The target is a response regulatory domain-containing protein from Chloroflexota.

Target sequence: MRHMDDLNPVVLYVEDDPMSREVMNLLLTRRMKLSHVYIWDDNADFANRLASLPHKPDIIFLDIHMEPLDGFAMLDILRGDPAYAKIPVVALTASVMNEEVTLLRTKGFDGALAKPVDQRNFADILRRLLNGEQVWRIT

Starting nanobody (both chains are numbered sequentially): DVQLVESGGGVVQPGGSLRLSCVASGYAVSRLAMGWYRQAPGKEREKVAHISLEGKTEYADSAKGRFTISRDESKNTVYLQMNSLRPEDTAAYYCRALDVRDIDFYWGQGTLVTVSS

Predicted starting complex, target first:
């Protein structure tokens, strides 16, 4: 298994909160030095924008509480398209309620992370998700 | 250690204006991404306005055209100018900062805005 430093995954992050976007941008591009990072501030026309990306995502992070499509609606679109159905999809949430975590698991997310994202662990979490592990870190 | 102190809240009539101030200490505001959030009784805290390190601004739909976020580096202060206030704007308003060096978040204590006749 290669070290995370040797990987350059294509990451898509969909988030309407500007501070959350700034954190992930710093983490992915400055600290981890990833070359193919797409951070979207809305999900209008989600399916068409996804198809228009220059690189297919290796992993997708979704803020659950967005409009017009919440994170579950975006997951349904991804799972319904064979081109994206097997891509790891990870929920980002401010909520830590057990009921929400149960729903995320049953709806087919590959993991969940609490906002704000813990910079100390994120590189390892990303590596594990890319290797096919499910990661549930709501703290 | 960053500390944020809000002021400028109060009671105003509908259509009125208020200017909120958030004074930062421990860091220059030019090194902080800053935002204003609000929480009405019984509701979730929600974004109102944001100003990035580069000075790019973003607003919630409910605030566009009425509210303006700005930064004054000489006073180490971020402002929220609120015009054409409505009863729906009644809330506690909180300043939030992101320290980009350490990726740490800070909240102020809040200042109350009440819009009523």
């Amino acid at each position: 298994m290669r070290h995370m430093d040797d990987l350059n995954p294509v990451v898509l992050y969909v988030e309407d909160d500007p501070m959350s976007r700034e954190v992930m941008n710093l983490l992915l591009t400055r600290r981890m030095k990833l070359s193919h990072v797409y951070i979207w501030d809305d999900n209008a026309d989600f399916a068409n924008r996804l198809a228009s990306l220059p690189h297919k995502p290796d992993i997708i992070f979704l803020d659950i509480h967005m409009e017009p499509l919440d994170g579950f609606a975006m997951l349904d679109i991804l799972r319904g398209d064979p081109a994206y159905a097997k891509i790891p999809v990870v929920a980002l949430t401010a909520s830590v309620m057990n009921e929400e975590v149960t729903l995320l698991r049953t709806k087919g997310f590959d993991g969940a992370l609490a906002k704000p994202v813990d910079q100390r662990n994120f590189a390892d979490i990303l590596r594990r998700l890319l290797n096919g592990e499910q990661v549930w870190r709501i703290t | 250690d960053v500390q944020l102190v809000e002021s400028g809240g109060g009671v105003v009539q509908p259509g009125g204006s208020l200017r909120l101030s958030c004074v930062a200490s421990g860091y220059a505001v030019s090194r902080l991404a800053m935002g204003w959030y609000r929480q009405a009784p019984g509701k979730e805290r929600e974004k109102v306005a944001h100003i990035s390190l580069e000075g790019k601004t973003e607003y919630a739909d409910s605030a566009k055209g009425r509210f303006t976020i700005s930064r004054d580096e000489s006073k180490n202060t971020v402002y929220l100018q609120m015009n054409s206030l409505r009863p729906e704007d009644t809330a506690a308003y909180y300043c939030r900062a992101l320290d980009v060096r350490d990726i740490d978040f800070y909240w102020g204590q809040g200042t109350l805005v009440t819009v009523s006749s």

All structures and binding effects here are computed estimates, and none has been tested in an experiment.

The first round pairs Ser52→Gly with Leu98→Ile, and the predicted effect is to reduce binding sharply from the starting design. In that design, Ser52 in CDR2 grazes the target's Glu22, while Leu98 in CDR3 rests against the target's Val23. The variant has no reliable modeled pose, so there are no new contacts to compare. Glycine may loosen CDR2, or isoleucine's branch near the backbone may fit poorly against the target helix. The starting design remains the current lead.

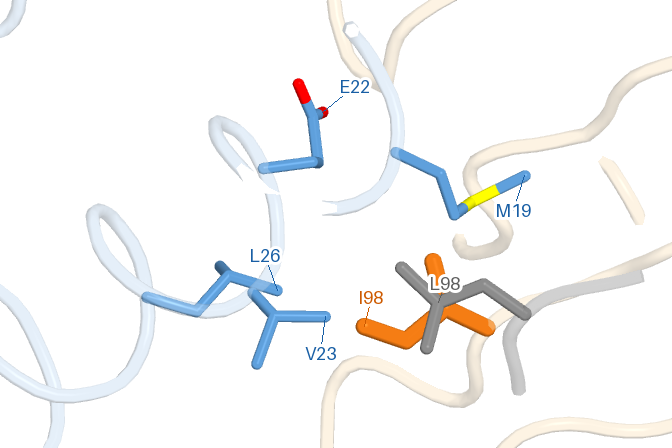
Leu98→Ile beside target residues Met19, Glu22, Val23 and Leu26, with the old side chain in gray, the new one in orange and the target's residues in blue. Here and below, any dashes link polar atoms that lie close in one sampled model; the description keeps to bonds found in a majority of the models.

Applied to this binder, Arg101→Phe with Ile103→Ala is predicted to be detrimental to binding. Both positions are in CDR3, where Arg101 makes a backbone hydrogen bond to the target's Arg31, and Ile103 nestles against the target's Val23, Arg31 and Gln119. The variant cannot be placed on the target with confidence. Shrinking isoleucine to alanine plausibly removes useful nonpolar surface, though the phenylalanine could also be responsible. Neither mutation is kept.

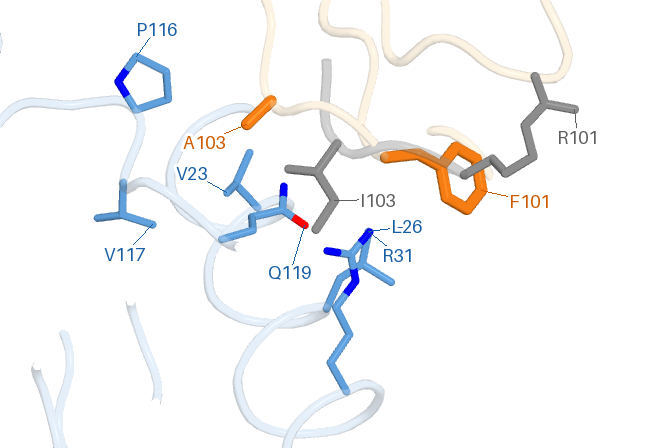
Ile103→Ala and Arg101→Phe with target residues Val23, Leu26, Arg31, Pro116, Val117 and Gln119.

Next is Ser52→Asn, which is expected to leave binding as it is. The longer amide side chain only brushes the target's Glu22, just as serine does. It offers more ways to hydrogen bond, but the model shows none being used, and the lead keeps its serine.

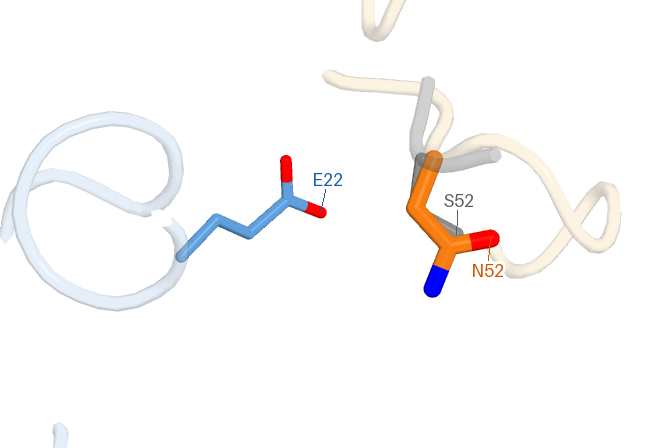
Ser52→Asn next to the target's Glu22.

For Gly35→Pro together with Glu58→Tyr, the computed result is a large loss relative to the current lead. Gly35, at the end of CDR1, makes faint contact with the target's Met19. Glu58 in CDR2 lies against the target's Pro18 and forms a salt bridge with its Arg21. No dependable pose emerges for the variant, and either mutation could be the cause: tyrosine lacks the charge for that salt bridge, and proline restricts the backbone where glycine leaves it free. Both are dropped.

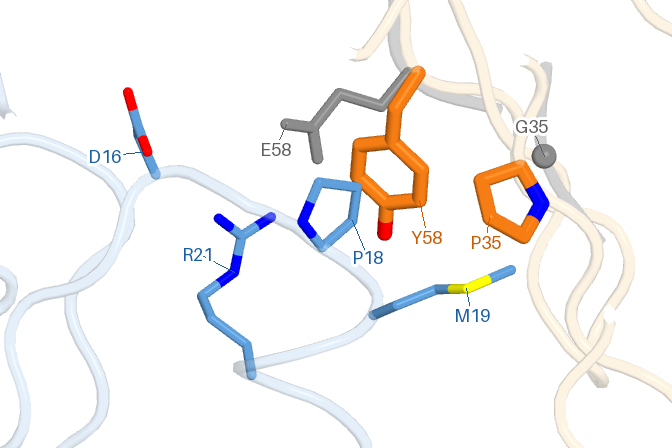
Glu58→Tyr and Gly35→Pro laid onto the earlier design's pose, with target residues Asp16, Pro18, Met19 and Arg21.

With Asp102→Asn, the binder is expected to bind about as tightly as before. This CDR3 position makes a backbone hydrogen bond to the target's Gln119 with either residue, which suggests that the contact does not need a negative charge. The binder's Lys47, in the framework, also picks up a salt bridge to the target's Asp16, with no apparent benefit. The lead is unchanged.

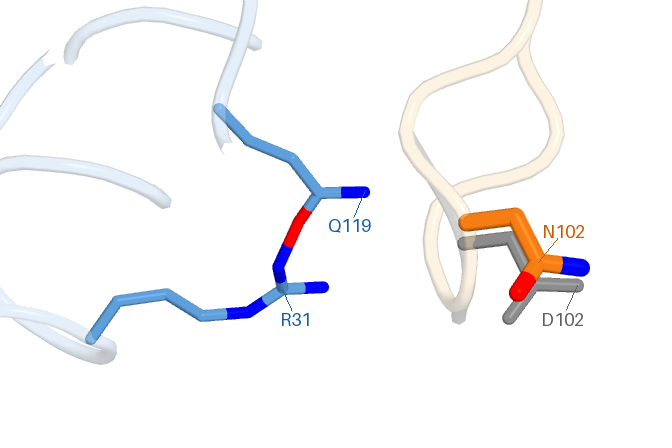
Asp102→Asn with the target's Arg31 and Gln119.

Here's my read on Ala33→Ser plus Arg101→Glu: probably a large gain in predicted affinity. Ala33 in CDR1 only skims the target's Met19 and Glu22, whereas serine's hydroxyl can reach Glu22 and forms a hydrogen bond with it. Position 101 keeps its backbone hydrogen bond to the target's Arg31. Elsewhere, the binder's Val100 gains a backbone hydrogen bond to the target's Arg30, and the binder's Glu54 no longer sits close to the like-charged Glu22.

Swapping a positive side chain for a negative one should suit a part of the target that carries adjacent arginines, although no salt bridge appears. Since the mutations arrive together, the credit cannot be divided. This variant becomes the current lead.

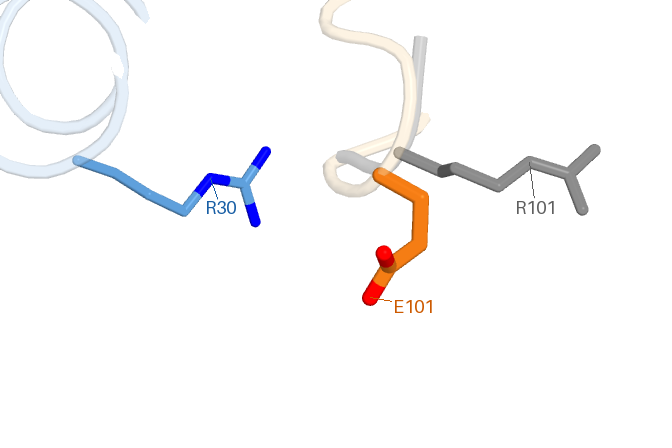
Arg101→Glu beside the target's Arg30.

In the model, combining Met34→Val with Asp102→Glu improves binding over that lead. Position 34 in CDR1 has only marginal contact with the target's Met19 before and after, and position 102 retains its backbone hydrogen bond to the target's Gln119. The contacts therefore don't explain the gain. Glutamate might carry its charge closer to the target's Arg31, or valine might sit better within the nanobody. Both mutations are carried forward.

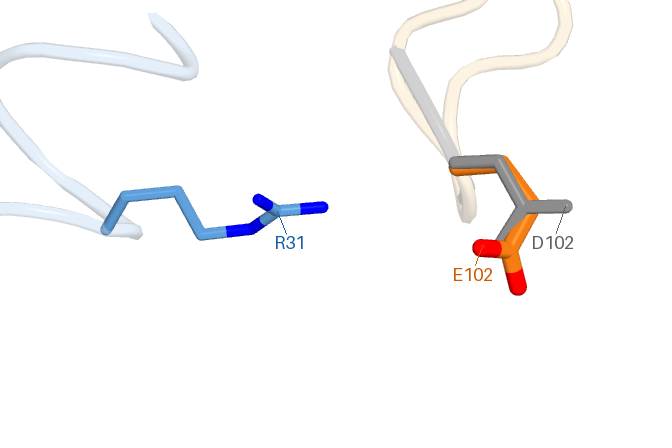
Asp102→Glu beside the target's Arg31.

Applied to the new lead, Gly35→Glu is predicted to hurt binding. Glutamate packs against the target's Met19, which glycine hardly reaches, but it also brings a negative charge close to the target's Asp17. The binder's framework Tyr37 loses its hydrogen bond and packing with Asp17. Its Lys47 trades a hydrogen bond to the backbone of the target's Asp16 for a salt bridge with Asp17, and its Glu54 is again near the target's Glu22.

Charge repulsion and crowding probably outweigh the added packing. Along with the earlier proline variant, this suggests that position 35 is best left small, and glycine stays.

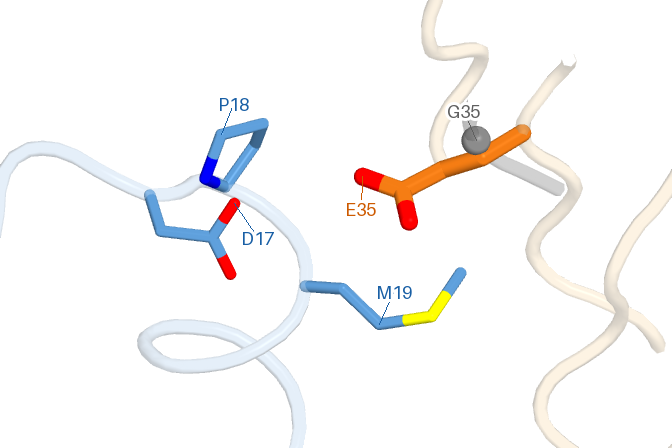
Gly35→Glu with target residues Asp17, Pro18 and Met19.

What Phe105→Leu does to predicted binding is strengthen it. Both side chains at this CDR3 position lie on the nonpolar patch formed by the target's Met19, Val23 and Pro116. With the same partners before and after, the reason can only be inferred: a smaller, more flexible leucine may settle into the patch more comfortably than a flat, rigid ring. Leu105 joins the current lead.

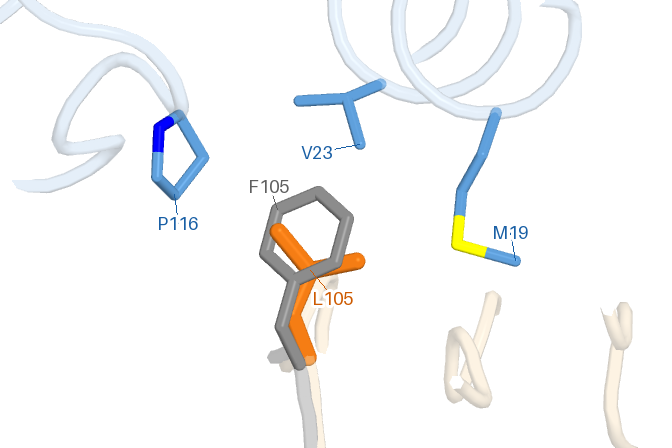
Phe105→Leu with target residues Met19, Val23 and Pro116.

The next round tests Leu53→Ile with Gly55→Leu, and the computed result is parity with the current lead. Neither CDR2 position keeps up a contact with the target, before or after. Extra nonpolar surface presumably earns little without a partner to pack against, and the pair is not adopted.

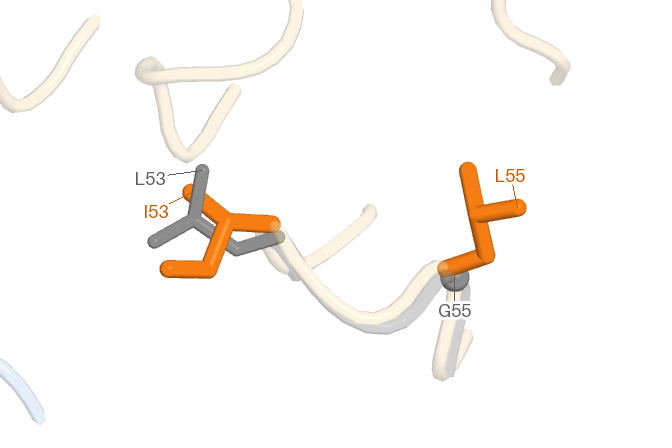
Leu53→Ile and Gly55→Leu, with no target residue close enough to draw.

With Gly55→Leu alone, the binder is expected to bind about as tightly as the lead. Leucine, like glycine, finds no lasting partner on the target. The loop appears to tolerate a bulky residue here without profiting from it, so Gly55 is retained.

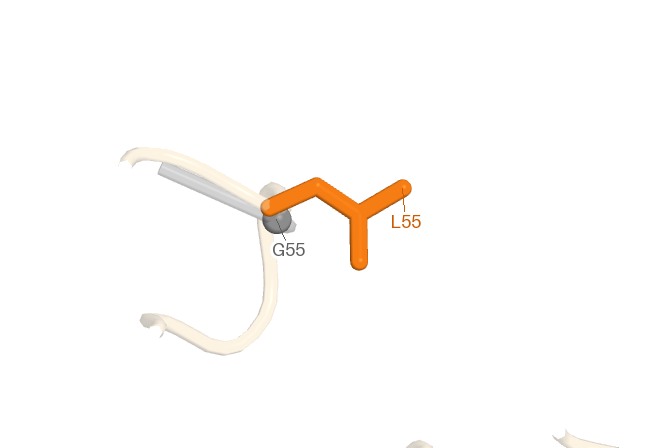
Gly55→Leu, with no target residue near enough to show.

My read on the binder's Arg31→Ala combined with Gly55→Leu: probably no real difference in predicted affinity. This arginine belongs to CDR1 and, like position 55, has no consistent contact with the target. Neither replacement creates one. Since Gly55→Leu is neutral by itself, the arginine's charge seems to contribute little. The lead stands.

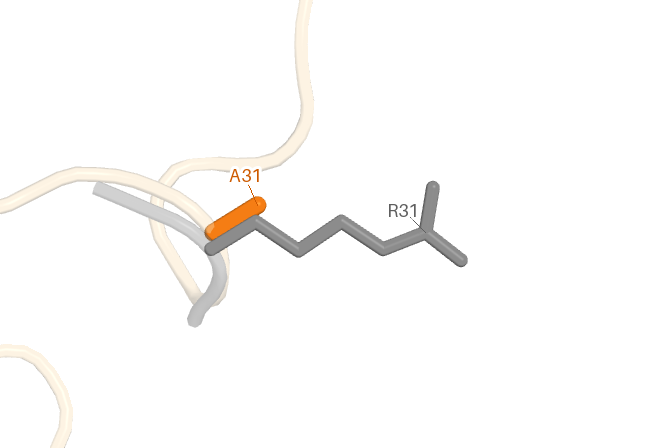
The binder's Arg31→Ala, with no target residue within drawing range.

Ser52→Asn returns, now on the current lead, and its predicted effect on binding is essentially nothing. Asparagine again stays at the fringe of the target's Glu22, as serine does. The binder's Lys47 adds some packing against the target's Asp16, apparently too little to matter, and the mutation is set aside.

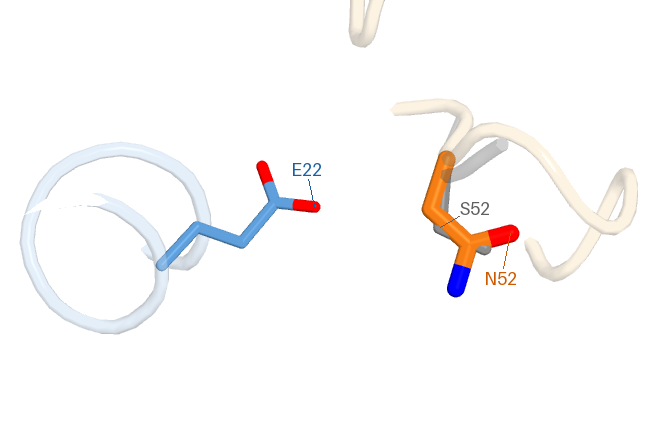
Ser52→Asn alongside the target's Glu22.

In this binder, Asp99→Leu is predicted to be neutral for binding. Although position 99 lies between the binder's Leu98 and Val100, which both pack against the target, neither aspartate nor leucine engages it steadily. That probably explains why so large a change in chemistry has so little effect. Asp99 remains.

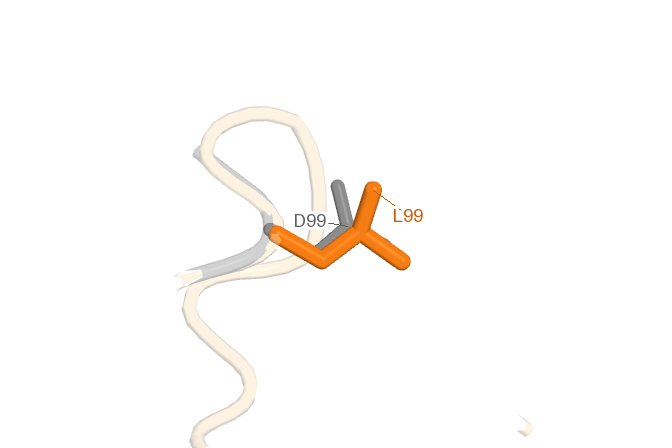
Asp99→Leu, with no target residue close enough to appear.

Lys56→Thr is expected to leave binding where it is. The mutation shortens a CDR2 side chain and removes a positive charge, but neither residue has a stable contact with the target. The lysine is probably too far from the acidic target residues to help, and the lead is unchanged.

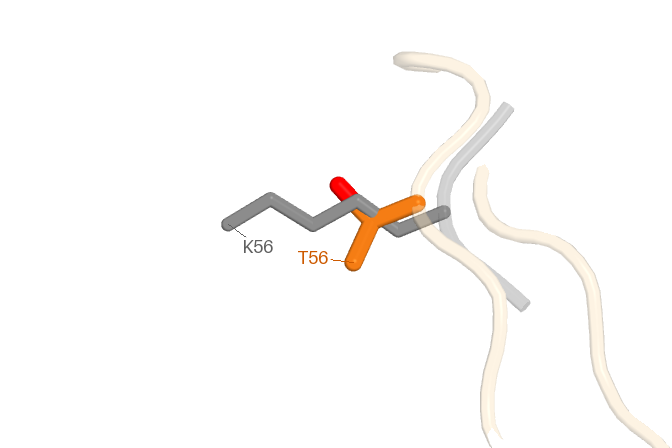
Lys56→Thr, with no target residue near enough to draw.

For Leu53→Ile on its own, the modeled result is a tie with the current lead. Moving the side chain's branch point creates no sustained target contact at this CDR2 position. Packing between the binder's Lys47 and the target's Asp16 appears again, still without a discernible gain. Leu53 is kept.

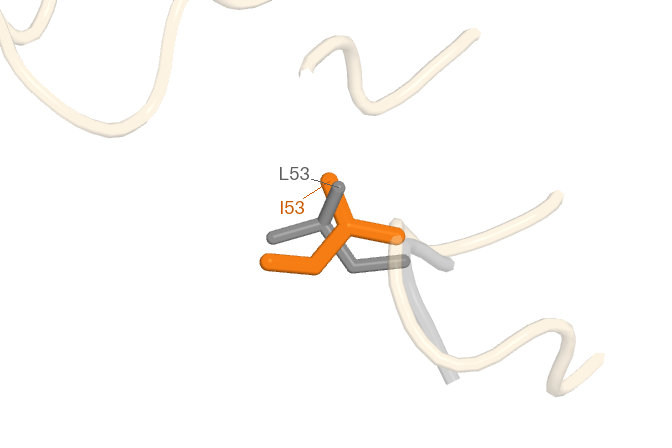
Leu53→Ile, with no target residue in range to be shown.

With Val34→Tyr and Ile103→Leu, the binder is expected to bind just about as tightly. Tyrosine, for all its size, makes no more than valine's glancing contact with the target's Met19. In the current lead, Ile103 packs against the target's Leu26 and Leu27 and makes a backbone hydrogen bond to its Gln119. Leucine holds on to both target leucines and also packs against the target's Arg31 and Gln119, but that hydrogen bond disappears, as does the backbone hydrogen bond between the binder's Glu101 and the target's Arg30. The gains and losses may cancel, and neither mutation is taken up.

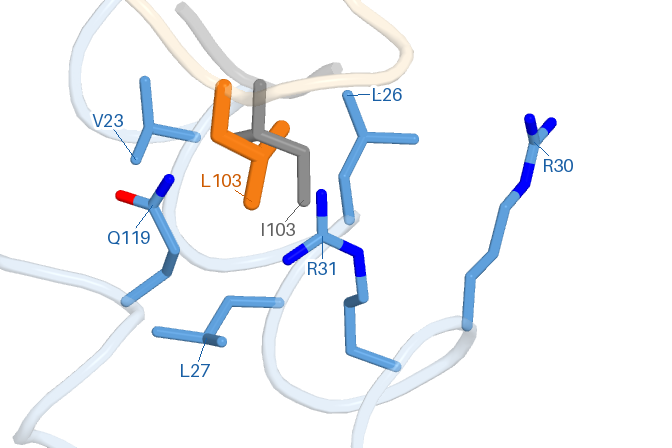
Ile103→Leu among target residues Val23, Leu26, Leu27, Arg30, Arg31 and Gln119.

Here's my read on Val34→Thr with Ser52→Gln: probably no real change in predicted affinity. Threonine resembles valine in shape and likewise only grazes the target's Met19. Glutamine is long enough to pack against the target's Glu22, which serine merely brushes, but it forms no hydrogen bond there. The added contact seems to be worth little, and the lead is retained.

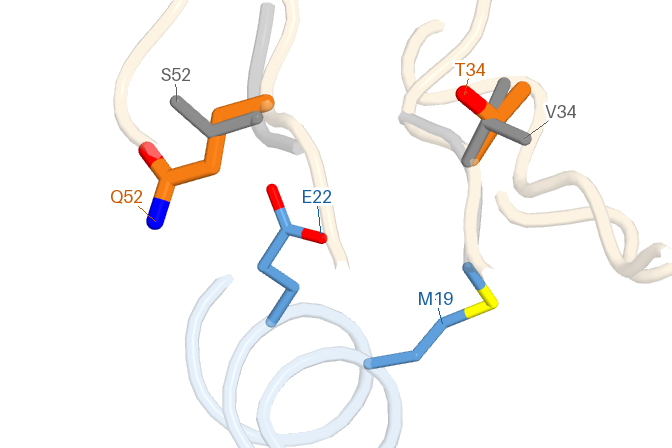
Ser52→Gln and Val34→Thr with the target's Met19 and Glu22.

The best design overall carries Ala33→Ser, Met34→Val, Arg101→Glu, Asp102→Glu and Phe105→Leu. It is predicted to bind far better than the starting nanobody, and its interface is modeled with confidence.

Final sequence: DVQLVESGGGVVQPGGSLRLSCVASGYAVSRLSVGWYRQAPGKEREKVAHISLEGKTEYADSAKGRFTISRDESKNTVYLQMNSLRPEDTAAYYCRALDVEEIDLYWGQGTLVTVSS

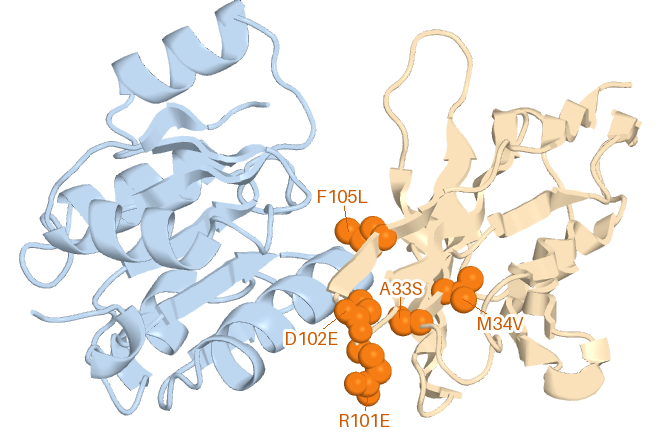
The whole final complex, with the target in pale blue, the binder in pale orange and the side chains that differ from the start as orange spheres.

The predictions favor a binder that covers this target's nonpolar helical face with medium-sized aliphatic side chains from CDR3. The binder's Leu98 and Leu105 share the target's Met19 and Val23, with Leu105 also reaching Pro116 and outperforming phenylalanine. The binder's Val100 lies on the target's Leu26, and its Ile103 on Leu26 and Leu27, where leucine also appears acceptable. The binder's His50 and Arg96 add packing against Met19.

Around that face, the models favor well-placed polar partners. The binder's Ser33 and His50 hydrogen bond to the target's Glu22, Tyr37 to its Asp17 and Lys47 to the backbone of its Asp16, while the binder's Glu58 rests on Pro18 and pairs with Arg21. In CDR3, positions 100 and 101 make backbone hydrogen bonds to the target's Arg30, and positions 102 to 104 hydrogen bond to its Gln119, mostly through the backbone too. Glutamates at 101 and 102 look suited to this arginine-bearing end of the site, though each arrived with a second mutation.

The predictions argue for keeping glycine at binder position 35, and especially against placing an acid there beside the target's Asp17. They also disfavor Gly52 with Ile98, Phe101 with Ala103, and Pro35 with Tyr58, without showing which member of each pair does the damage. The substitutions tried at binder positions 31, 53, 55, 56 and 99, which lack steady target contacts, make little predicted difference, so the models point to the contacting positions as the place to spend design effort.